The target was a glutaredoxin-like protein of the YruB family.

Target sequence: MRMPMEHSTGAQKAHASAEEKSAKAAKVYSTTTCPWCVKVKDFLKEHGVKYTEVNISTDEKAREEMFEKSGQMGVPVTEIGDEIIVGFNREALKKALHIS

Starting minibinder sequence: SPKISKRLKRRVEKDLDRLVYDMLVGIDPYDMIYMFAKYVETPREMLDLLDYIFDKAMRRAGGDKEKREIARENHEMVKRLIEELIKNQ

In silico complex, binder last:
């Protein structure tokens, strides 16, 4: 008997499992037309990393938050736990996500 | 070797490592232009600065193929945007 693959059909989550999986969550500061932001998002998707996207074009508070965290104004900026990665830096993203 | 004026070299000196880093990773071309605008007074100076930073980035990348590819793509995209700004004057 194997576990359901989709988890969408009445499966109940355990709290401990949900907390462990959130360690891979990412937050991506981006703009609509940013080509390197697309590359970051594609990289995260390719490695099965869930992320939220914050568009700084129309969100002044988010822009200030990004500056405070990264020390600069350029996108993309990716937050993974306590790590802040500026730009499309594949090596730094892999390190923060603990992947090879 | 790409050259920039002595005055421009002095103005960018403290931020040079960061500008070279930005070229080696993917930063949105519009953001790169915004950052360059701090140091230059004309679009021609901006093109000179772009080439100067690109040369330094390629030297720092050395044999790292991924960093070299990113730097070349950044250089091309930023150059096109600067040329569009000049064209629309």
């Amino acid at each position: 008997m194997r576990m359901p693959m989709e988890h969408s059909t009445g499966a109940q989550k355990a709290h401990a499992s949900a907390e462990e999986k959130s360690a891979k969550a990412a937050k991506v500061y981006s703009t609509t037309t940013c080509p390197w932001c697309v590359k970051v998002k594609d990289f995260l998707k390719e490695h099965g990393v869930k992320y939220t996207e914050v568009n700084i074009s129309t969100d002044e508070k988010a822009r200030e938050e990004m500056f405070e965290k990264s020390g600069q104004m350029g996108v993309p900026v990716t937050e993974i736990g306590d790590e802040i990665i500026v730009g499309f830096n594949r090596e730094a993203l892999k390190k923060a996500l603990h992947i090879s | 070797s790409p050259k920039i004026s002595k005055r421009l070299k002095r103005r960018v000196e403290k931020d040079l490592d960061r500008l070279v880093y930005d070229m080696l990773v993917g930063i949105d071309p519009y953001d790169m232009i915004y950052m360059f605008a701090k140091y230059v007074e004309t679009p021609r100076e901006m093109l000179d600065l772009l080439d100067y930073i690109f040369d330094k980035a390629m030297r720092r990348a050395g044999g790292d193929k991924e960093k070299r590819e990113i730097a070349r793509e950044n250089h091309e995209m930023v150059k096109r945007l600067i040329e569009e700004l000049i064209k629309n004057q």

All structures were computed rather than measured, as was every judgment of whether a mutation strengthened, weakened or preserved binding.

## Mutant 1: Ile27 to Val

Changing binder Ile27 to Val was computed to be unfavorable, so the starting design remained the current lead. This loop isoleucine had rested against target Gly74, whereas the mutant could not be placed on the target with confidence. Valine is only one carbon smaller, which suggested a site sensitive to side-chain size.

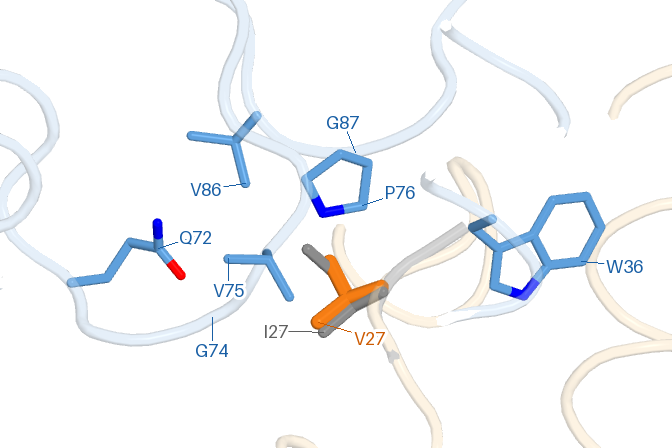
Binder Ile27 to Val near target Gly74, Val75 and Pro76, with the old side chain gray, the new one orange and target residues blue. The close-ups each come from a single predicted structure, whose polar contacts are dashed; some don't hold up in repeat predictions, and the text doesn't count them.

## Mutant 2: Gly26 to Leu, Met77 to Val

The calculation strongly disfavored binder Gly26 to Leu with Met77 to Val, and gave no reliable bound structure. Gly26 had formed a backbone hydrogen bond with target Phe88, while Met77, in helix 4, lay against target Pro35 and Trp36. Leucine may have strained the loop, or valine may have lacked methionine's reach.

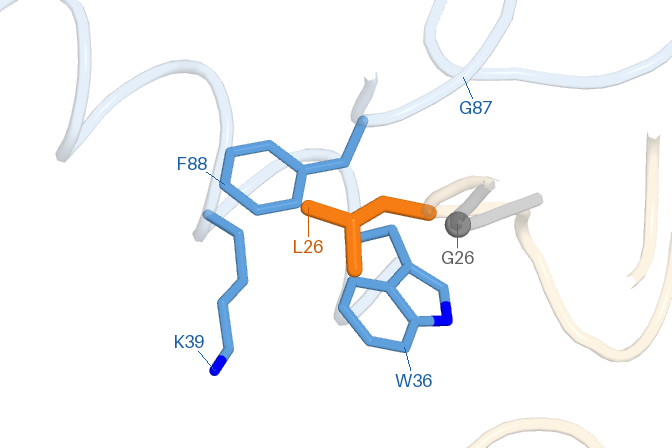
Binder Gly26 to Leu, laid onto the earlier design's pose, near target Trp36, Gly87 and Phe88.

## Mutant 3: Asp31 to Ile, Asn74 to Gln

Binder Asp31 to Ile with Asn74 to Gln gave a far better predicted binder, which became the current lead. In helix 2, Ile31 kept aspartate's contact with target Gly74 but gave up its hydrogen bond to the target Val75 backbone. In helix 4, Gln74 touched and hydrogen-bonded to target Trp36, as asparagine had.

Elsewhere, binder Asp28 gained a hydrogen bond to target Thr31, and binder Gly26 lost its bond to target Phe88. A nonpolar side chain may have been easier to bury against the target glycine than a charged one, but neither mutation was tested alone.

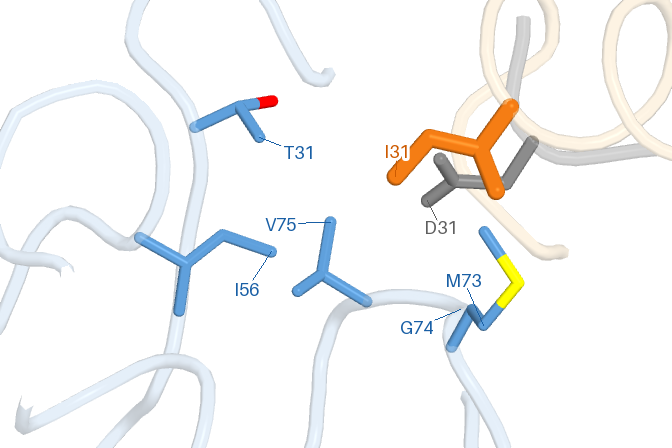
Binder Asp31 to Ile near target Thr31, Met73, Gly74 and Val75.

## Mutant 4: Glu73 to Tyr

Binder Glu73 to Tyr underperformed the current lead by a wide margin in silico. The helix 4 glutamate had lain against target Trp36. Tyrosine touched both that ring and target Lys39, and binder Gly26 regained its bond to target Phe88. These added contacts did not explain the result, though removing a negative charge near the lysine may have mattered.

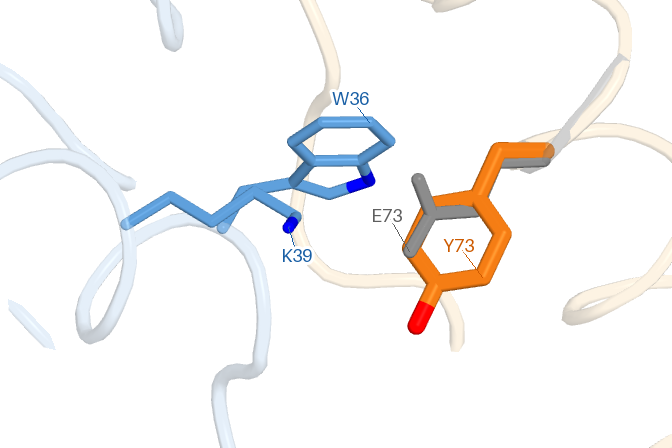
Binder Glu73 to Tyr beside target Trp36 and Lys39.

## Mutant 5: Tyr21 to Glu

Mutating binder Tyr21 to Glu was predicted to diminish binding greatly. From helix 1, tyrosine had leaned on target Val86 and hydrogen-bonded to its backbone and to target Asn89. Glutamate made no lasting contact, although binder Gly26 again bonded to target Phe88. A shorter, charged side chain was probably a poor substitute for a ring against nonpolar valine.

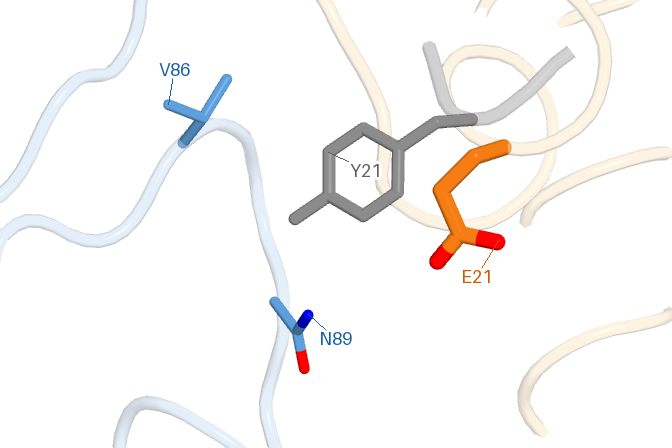
Binder Tyr21 to Glu beside target Val86 and Asn89.

## Mutant 6: Ile27 to Phe, Ile31 to Leu

Together, binder Ile27 to Phe and Ile31 to Leu were computed to be highly unfavorable. Both isoleucines had touched target Gly74, and the mutant had no dependable docked arrangement. Since both replacements were hydrophobic, shape probably mattered at one or both positions.

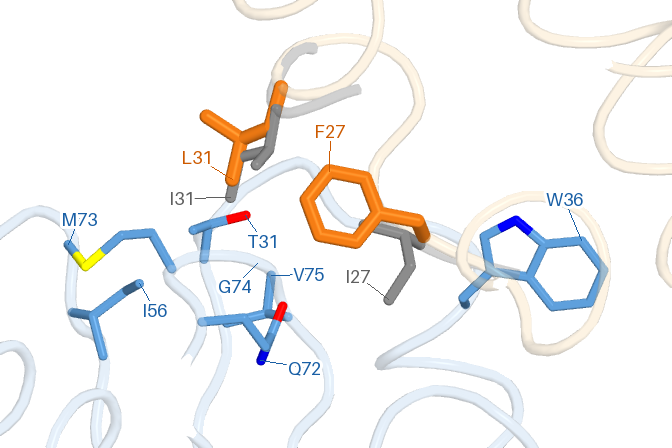
Binder Ile27 to Phe and Ile31 to Leu around target Met73, Gly74 and Val75.

## Mutant 7: Ile27 to Val, Ile31 to Ser

A much poorer predicted binder resulted from binder Ile27 to Val with Ile31 to Ser. Valine still met target Gly74, but serine only grazed it. Binder Asp28 lost its hydrogen bond to target Thr31, while binder Gly26 recovered its bond to target Phe88. Shrinking both side chains plausibly left this target loop poorly covered.

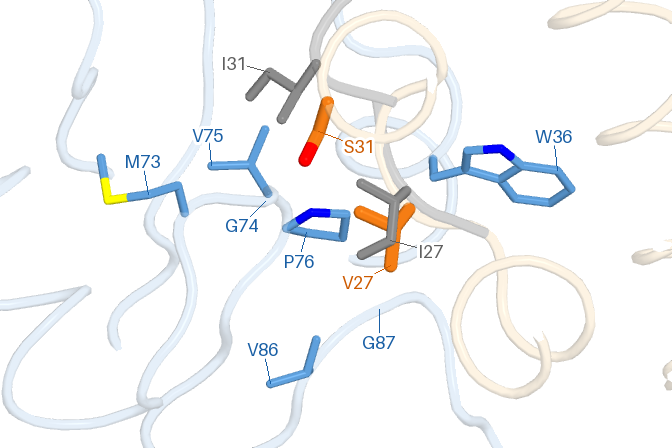
Binder Ile27 to Val and Ile31 to Ser near target Met73, Gly74, Val75 and Pro76.

## Mutant 8: Arg18 to Lys, Val25 to Leu

Binder Arg18 to Lys with Val25 to Leu, both in helix 1, was heavily disfavored by the calculation. Lysine lost arginine's contact with target Gln72. Leucine kept valine's backbone hydrogen bond with target Phe88 but not its contacts with target Gly87 and Asn89. Binder Tyr21 also let go of target Val86 and Asn89, suggesting that even conservative mutations could disturb the seating of this helix.

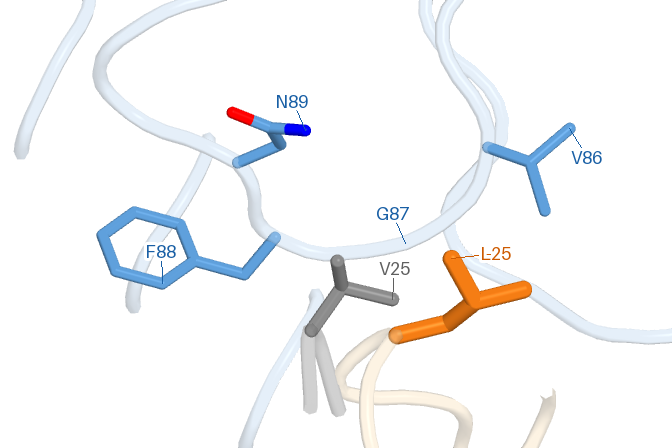
Binder Val25 to Leu beside target Val86, Gly87, Phe88 and Asn89.

## Mutant 9: Thr42 to Ser, Ile70 to Asn

Combining binder Thr42 to Ser with Ile70 to Asn was predicted to boost binding, and both were carried into the current lead. Loop position 42 had no persistent target contact before or after. In helix 4, Asn70 lay against target Trp36 as isoleucine had, so the contacts left the gain unexplained.

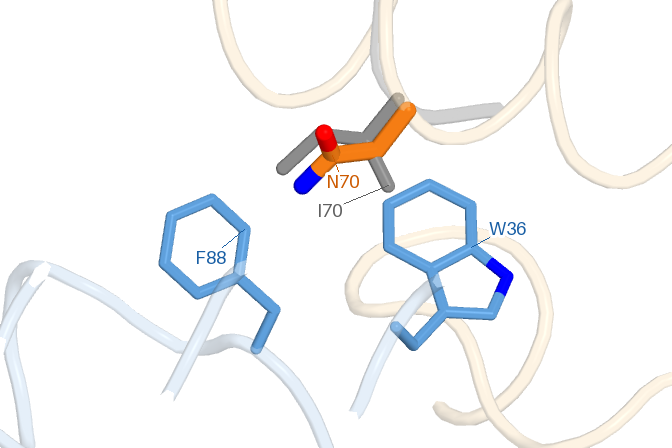
Binder Ile70 to Asn beside target Trp36 and Phe88.

## Mutant 10: Asp22 to Gln

Binder Asp22 to Gln outperformed the current lead in silico and replaced it. The helix 1 aspartate had only brushed target Val86, whereas glutamine hydrogen-bonded to target Gln72. Its extra length and ability to donate hydrogen bonds probably suited that partner.

Neighboring contacts shifted too. Binder Val25 traded contact with target Asn89 for target Val86, binder Tyr21 lost its hydrogen bond to the target Val86 backbone, and binder Asp28 lost its packing against target Val75.

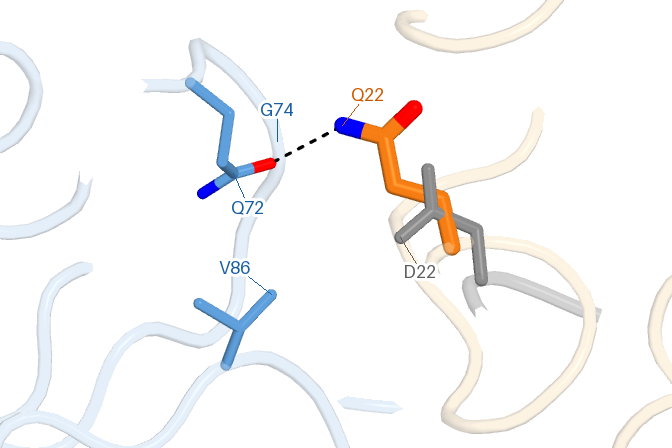
Binder Asp22 to Gln near target Gln72, Gly74 and Val86.

## Mutant 11: Gln22 to Val, Ile27 to Val

The pair of binder Gln22 to Val and Ile27 to Val was computed to be very unfavorable. Val22, whose side chain cannot hydrogen-bond, scarcely reached target Gln72. Val27 preserved the contacts with target Gly74 and Val75, but binder Val25 left target Val86. Both the lost bond and the smaller residue at 27 may have contributed.

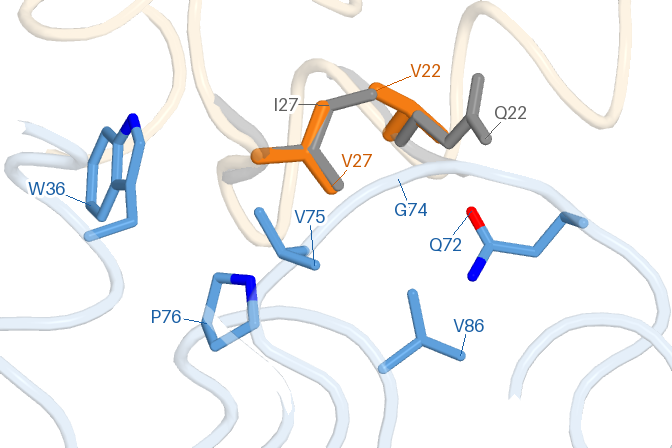
Binder Gln22 to Val and Ile27 to Val near target Gln72, Gly74, Val75 and Val86.

## Mutant 12: Gln22 to Asp, Ile31 to Ser

The calculation disfavored binder Gln22 to Asp with Ile31 to Ser. Aspartate lost the bond to target Gln72, and serine merely skimmed target Met73, Gly74 and Val75. Binder Tyr21 regained hydrogen bonds to target Val86 and Asn89, but those from binder Asp28 to target Thr31 and from binder Glu66 to target Arg90 disappeared. Both Ser31 mutants lacked the Asp28 bond, hinting that Ile31 helped support it.

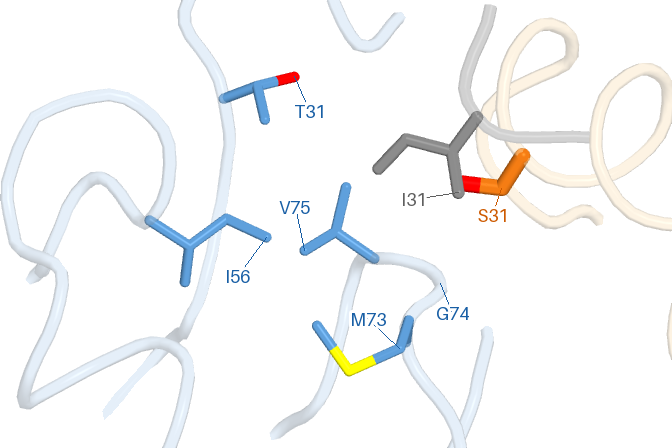
Binder Ile31 to Ser near target Thr31, Met73, Gly74 and Val75.

## Mutant 13: Ile27 to Thr

Changing binder Ile27 to Thr produced a poorer predicted binder. Threonine exchanged isoleucine's packing against target Gly74 and Val75 for a hydrogen bond to the Val75 backbone. Among other shifts, binder Pro29 lost contact with target Pro35. The new polar bond apparently did not compensate for the lost nonpolar bulk.

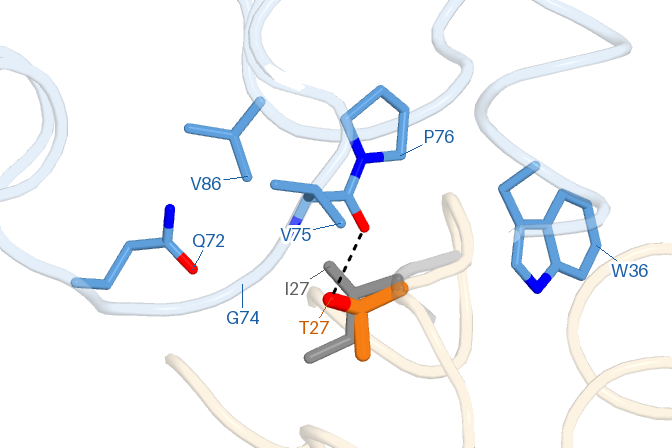
Binder Ile27 to Thr near target Gly74, Val75 and Pro76.

## Mutant 14: Val25 to Ala, Asn70 to Asp

Binder Val25 to Ala with Asn70 to Asp was predicted to diminish binding sharply. Alanine kept the backbone bond with target Phe88 but touched target Asn89 instead of Val86 and Gly87. In the current lead, Asn70 also hydrogen-bonded to the target Phe88 backbone. Aspartate stayed against target Trp36 but swapped that bond for a salt bridge with target Arg90.

Binder Tyr21 and Gly26 gained hydrogen bonds, while binder Gln22 and Asp28 lost theirs to target Gln72 and Thr31. The gains seemingly could not offset the loss of valine's bulk, asparagine's amide, or both.

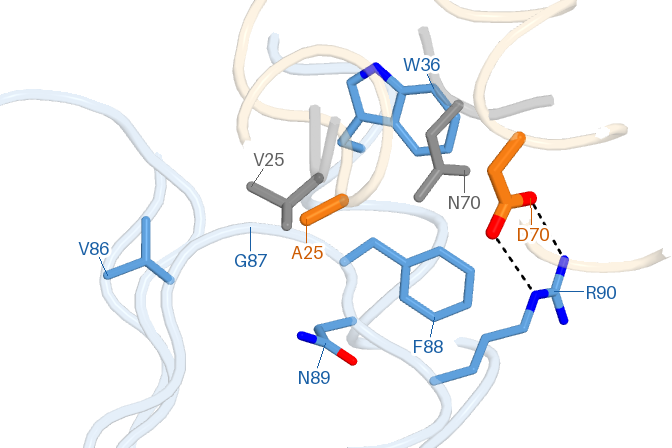
Binder Val25 to Ala and Asn70 to Asp near target Trp36, Val86, Phe88 and Arg90.

## Mutant 15: Tyr21 to Thr, Ile27 to Val

With binder Tyr21 to Thr and Ile27 to Val, the design greatly underperformed in silico. Threonine lost tyrosine's contact with target Val86, which binder Val25 also left. Val27 reached target Gly74 but no longer Val75. The result fitted a need for a large side chain at 21, although Val27 had been unfavorable on its own.

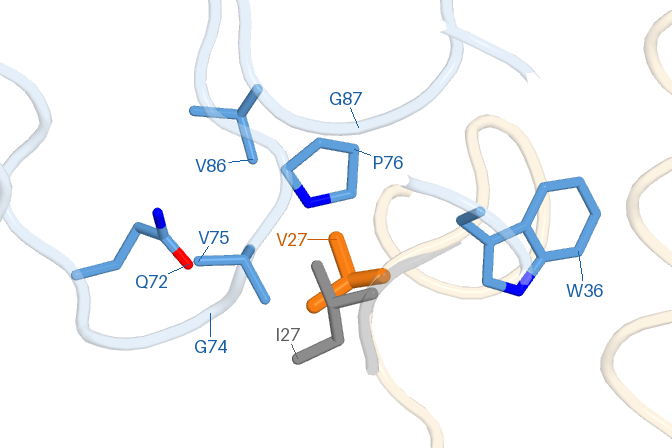
Binder Ile27 to Val near target Gly74, Val75 and Val86.

## Mutant 16: Glu66 to Tyr, Glu69 to Ser

Binder Glu66 to Tyr with Glu69 to Ser, both in helix 4, was computed to be about neutral, and the current lead was retained. Tyrosine stayed against target Arg90 without glutamate's hydrogen bond to its backbone. Position 69 made no stable contact in either form. The bond therefore appeared dispensable, at least in this pairing.

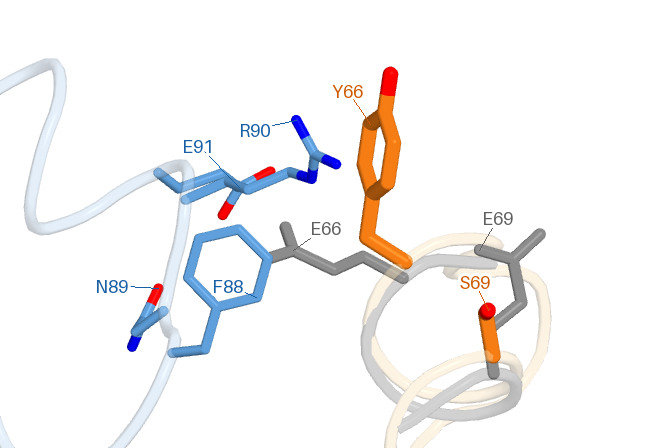
Binder Glu66 to Tyr and Glu69 to Ser near target Asn89, Arg90 and Glu91.

## Mutant 17: Ile27 to Asp, Met77 to Lys

The calculation strongly disfavored binder Ile27 to Asp with Met77 to Lys and found no convincing complex. Ile27 had covered target Gly74 and Val75, and Met77 had met target Pro35 and Trp36. Burying a charge against either nonpolar patch would be expected to cost binding, because charged groups give up their surrounding water reluctantly.

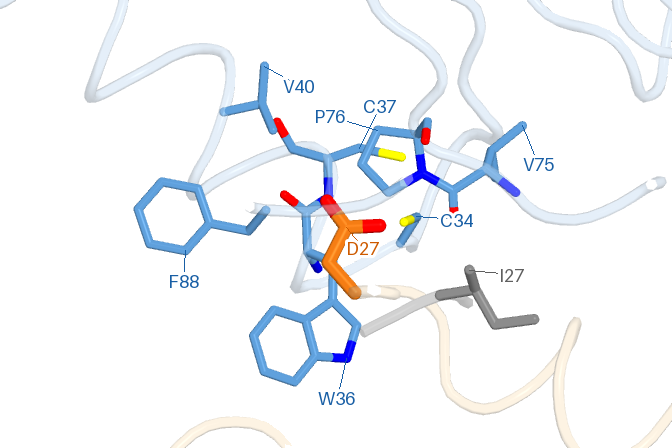
Binder Ile27 to Asp, laid onto the earlier design's pose, near target Trp36, Val75, Pro76 and Phe88.

## Mutant 18: Asn70 to Leu, Met77 to Phe

Binder Asn70 to Leu with Met77 to Phe made a far poorer predicted binder. Both residues still touched target Trp36, and Phe77 kept the contact with target Pro35. Leucine, however, lost the hydrogen bond to the target Phe88 backbone, and among other shifts binder Glu66 lost its bond to target Arg90. The missing amide or the bulky, rigid ring could have been responsible.

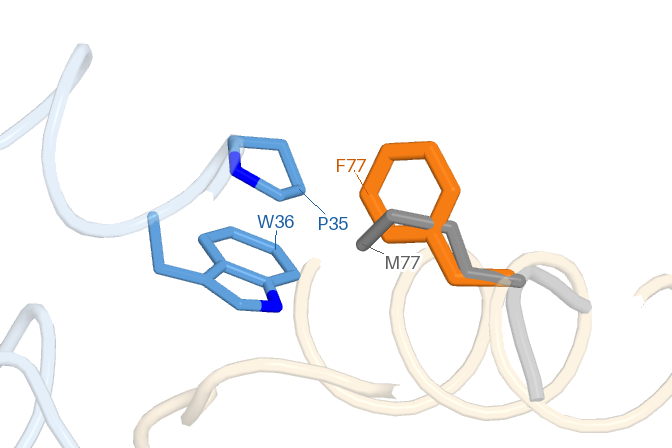
Binder Met77 to Phe beside target Pro35 and Trp36.

## Mutant 19: Asn70 to Arg, Gln74 to Trp

Pairing binder Asn70 to Arg with Gln74 to Trp was computed to be highly unfavorable. Both amides had lain against target Trp36, with Gln74 hydrogen-bonding to it and Asn70 to target Phe88. The larger replacements may have crowded the tryptophan, but there was no trustworthy bound structure to confirm this.

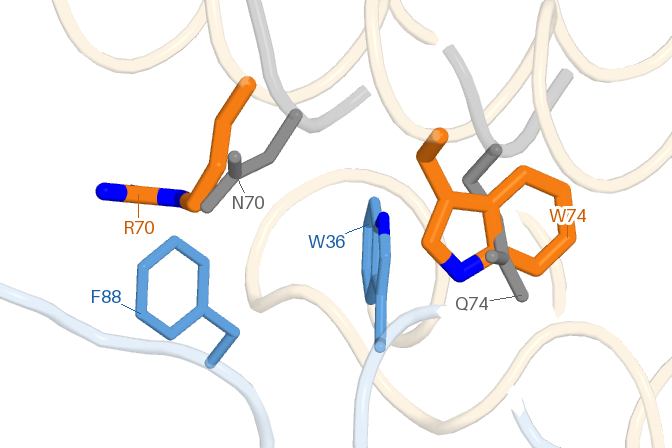
Binder Asn70 to Arg and Gln74 to Trp beside target Trp36 and Phe88.

## What the predictions favored

Mutant 10 was the best design overall and a far better predicted binder than the start. It carried Asp22 to Gln, Asp31 to Ile, Thr42 to Ser, Ile70 to Asn and Asn74 to Gln.

Final sequence: SPKISKRLKRRVEKDLDRLVYQMLVGIDPYIMIYMFAKYVESPREMLDLLDYIFDKAMRRAGGDKEKRENAREQHEMVKRLIEELIKNQ

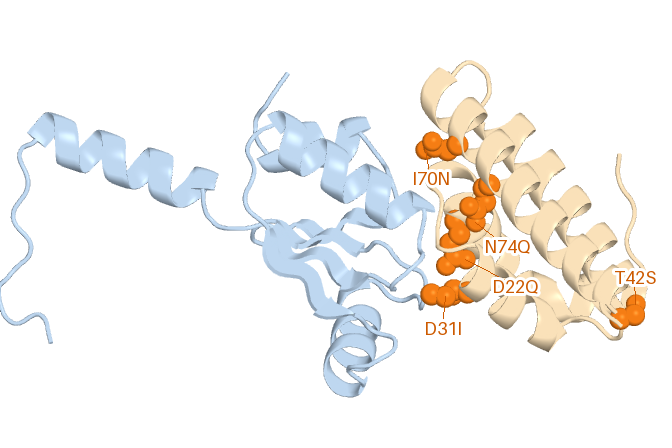
The final complex, with the target pale blue, the binder pale orange and side chains that differ from the start as orange spheres.

Against the target loop around Gly74, the predictions favored isoleucine at binder positions 27 and 31. Between them, binder Asp28 touched target Cys34 and hydrogen-bonded to target Thr31 and Val75, and binder Pro29 met target Pro35, though neither binder residue was varied. On helix 1, the preferred set was an aromatic Tyr21 against target Val86, a compact Val25 against target Val86 and Gly87, and a Gln22 amide reaching target Gln72. Gln22 was the only gain isolated by a single mutation.

Around target Trp36, the predictions favored amides at binder positions 70 and 74, a flexible, nonpolar Met77, and Glu73, which formed a salt bridge with target Lys39 in the final model. The preferences at 25, 31, 70, 74 and 77 rested on paired mutations and were therefore less certain. Binder positions 66 and 69 tolerated the one change tried.

The calculations argued against shrinking binder Ile27, removing the Tyr21 ring or replacing Glu73 with tyrosine. More tentatively, they argued against putting charges on the nonpolar patches or larger side chains around target Trp36. An added hydrogen bond or salt bridge was not enough to improve predicted binding in mutants that also shrank binder Val25 or Ile27.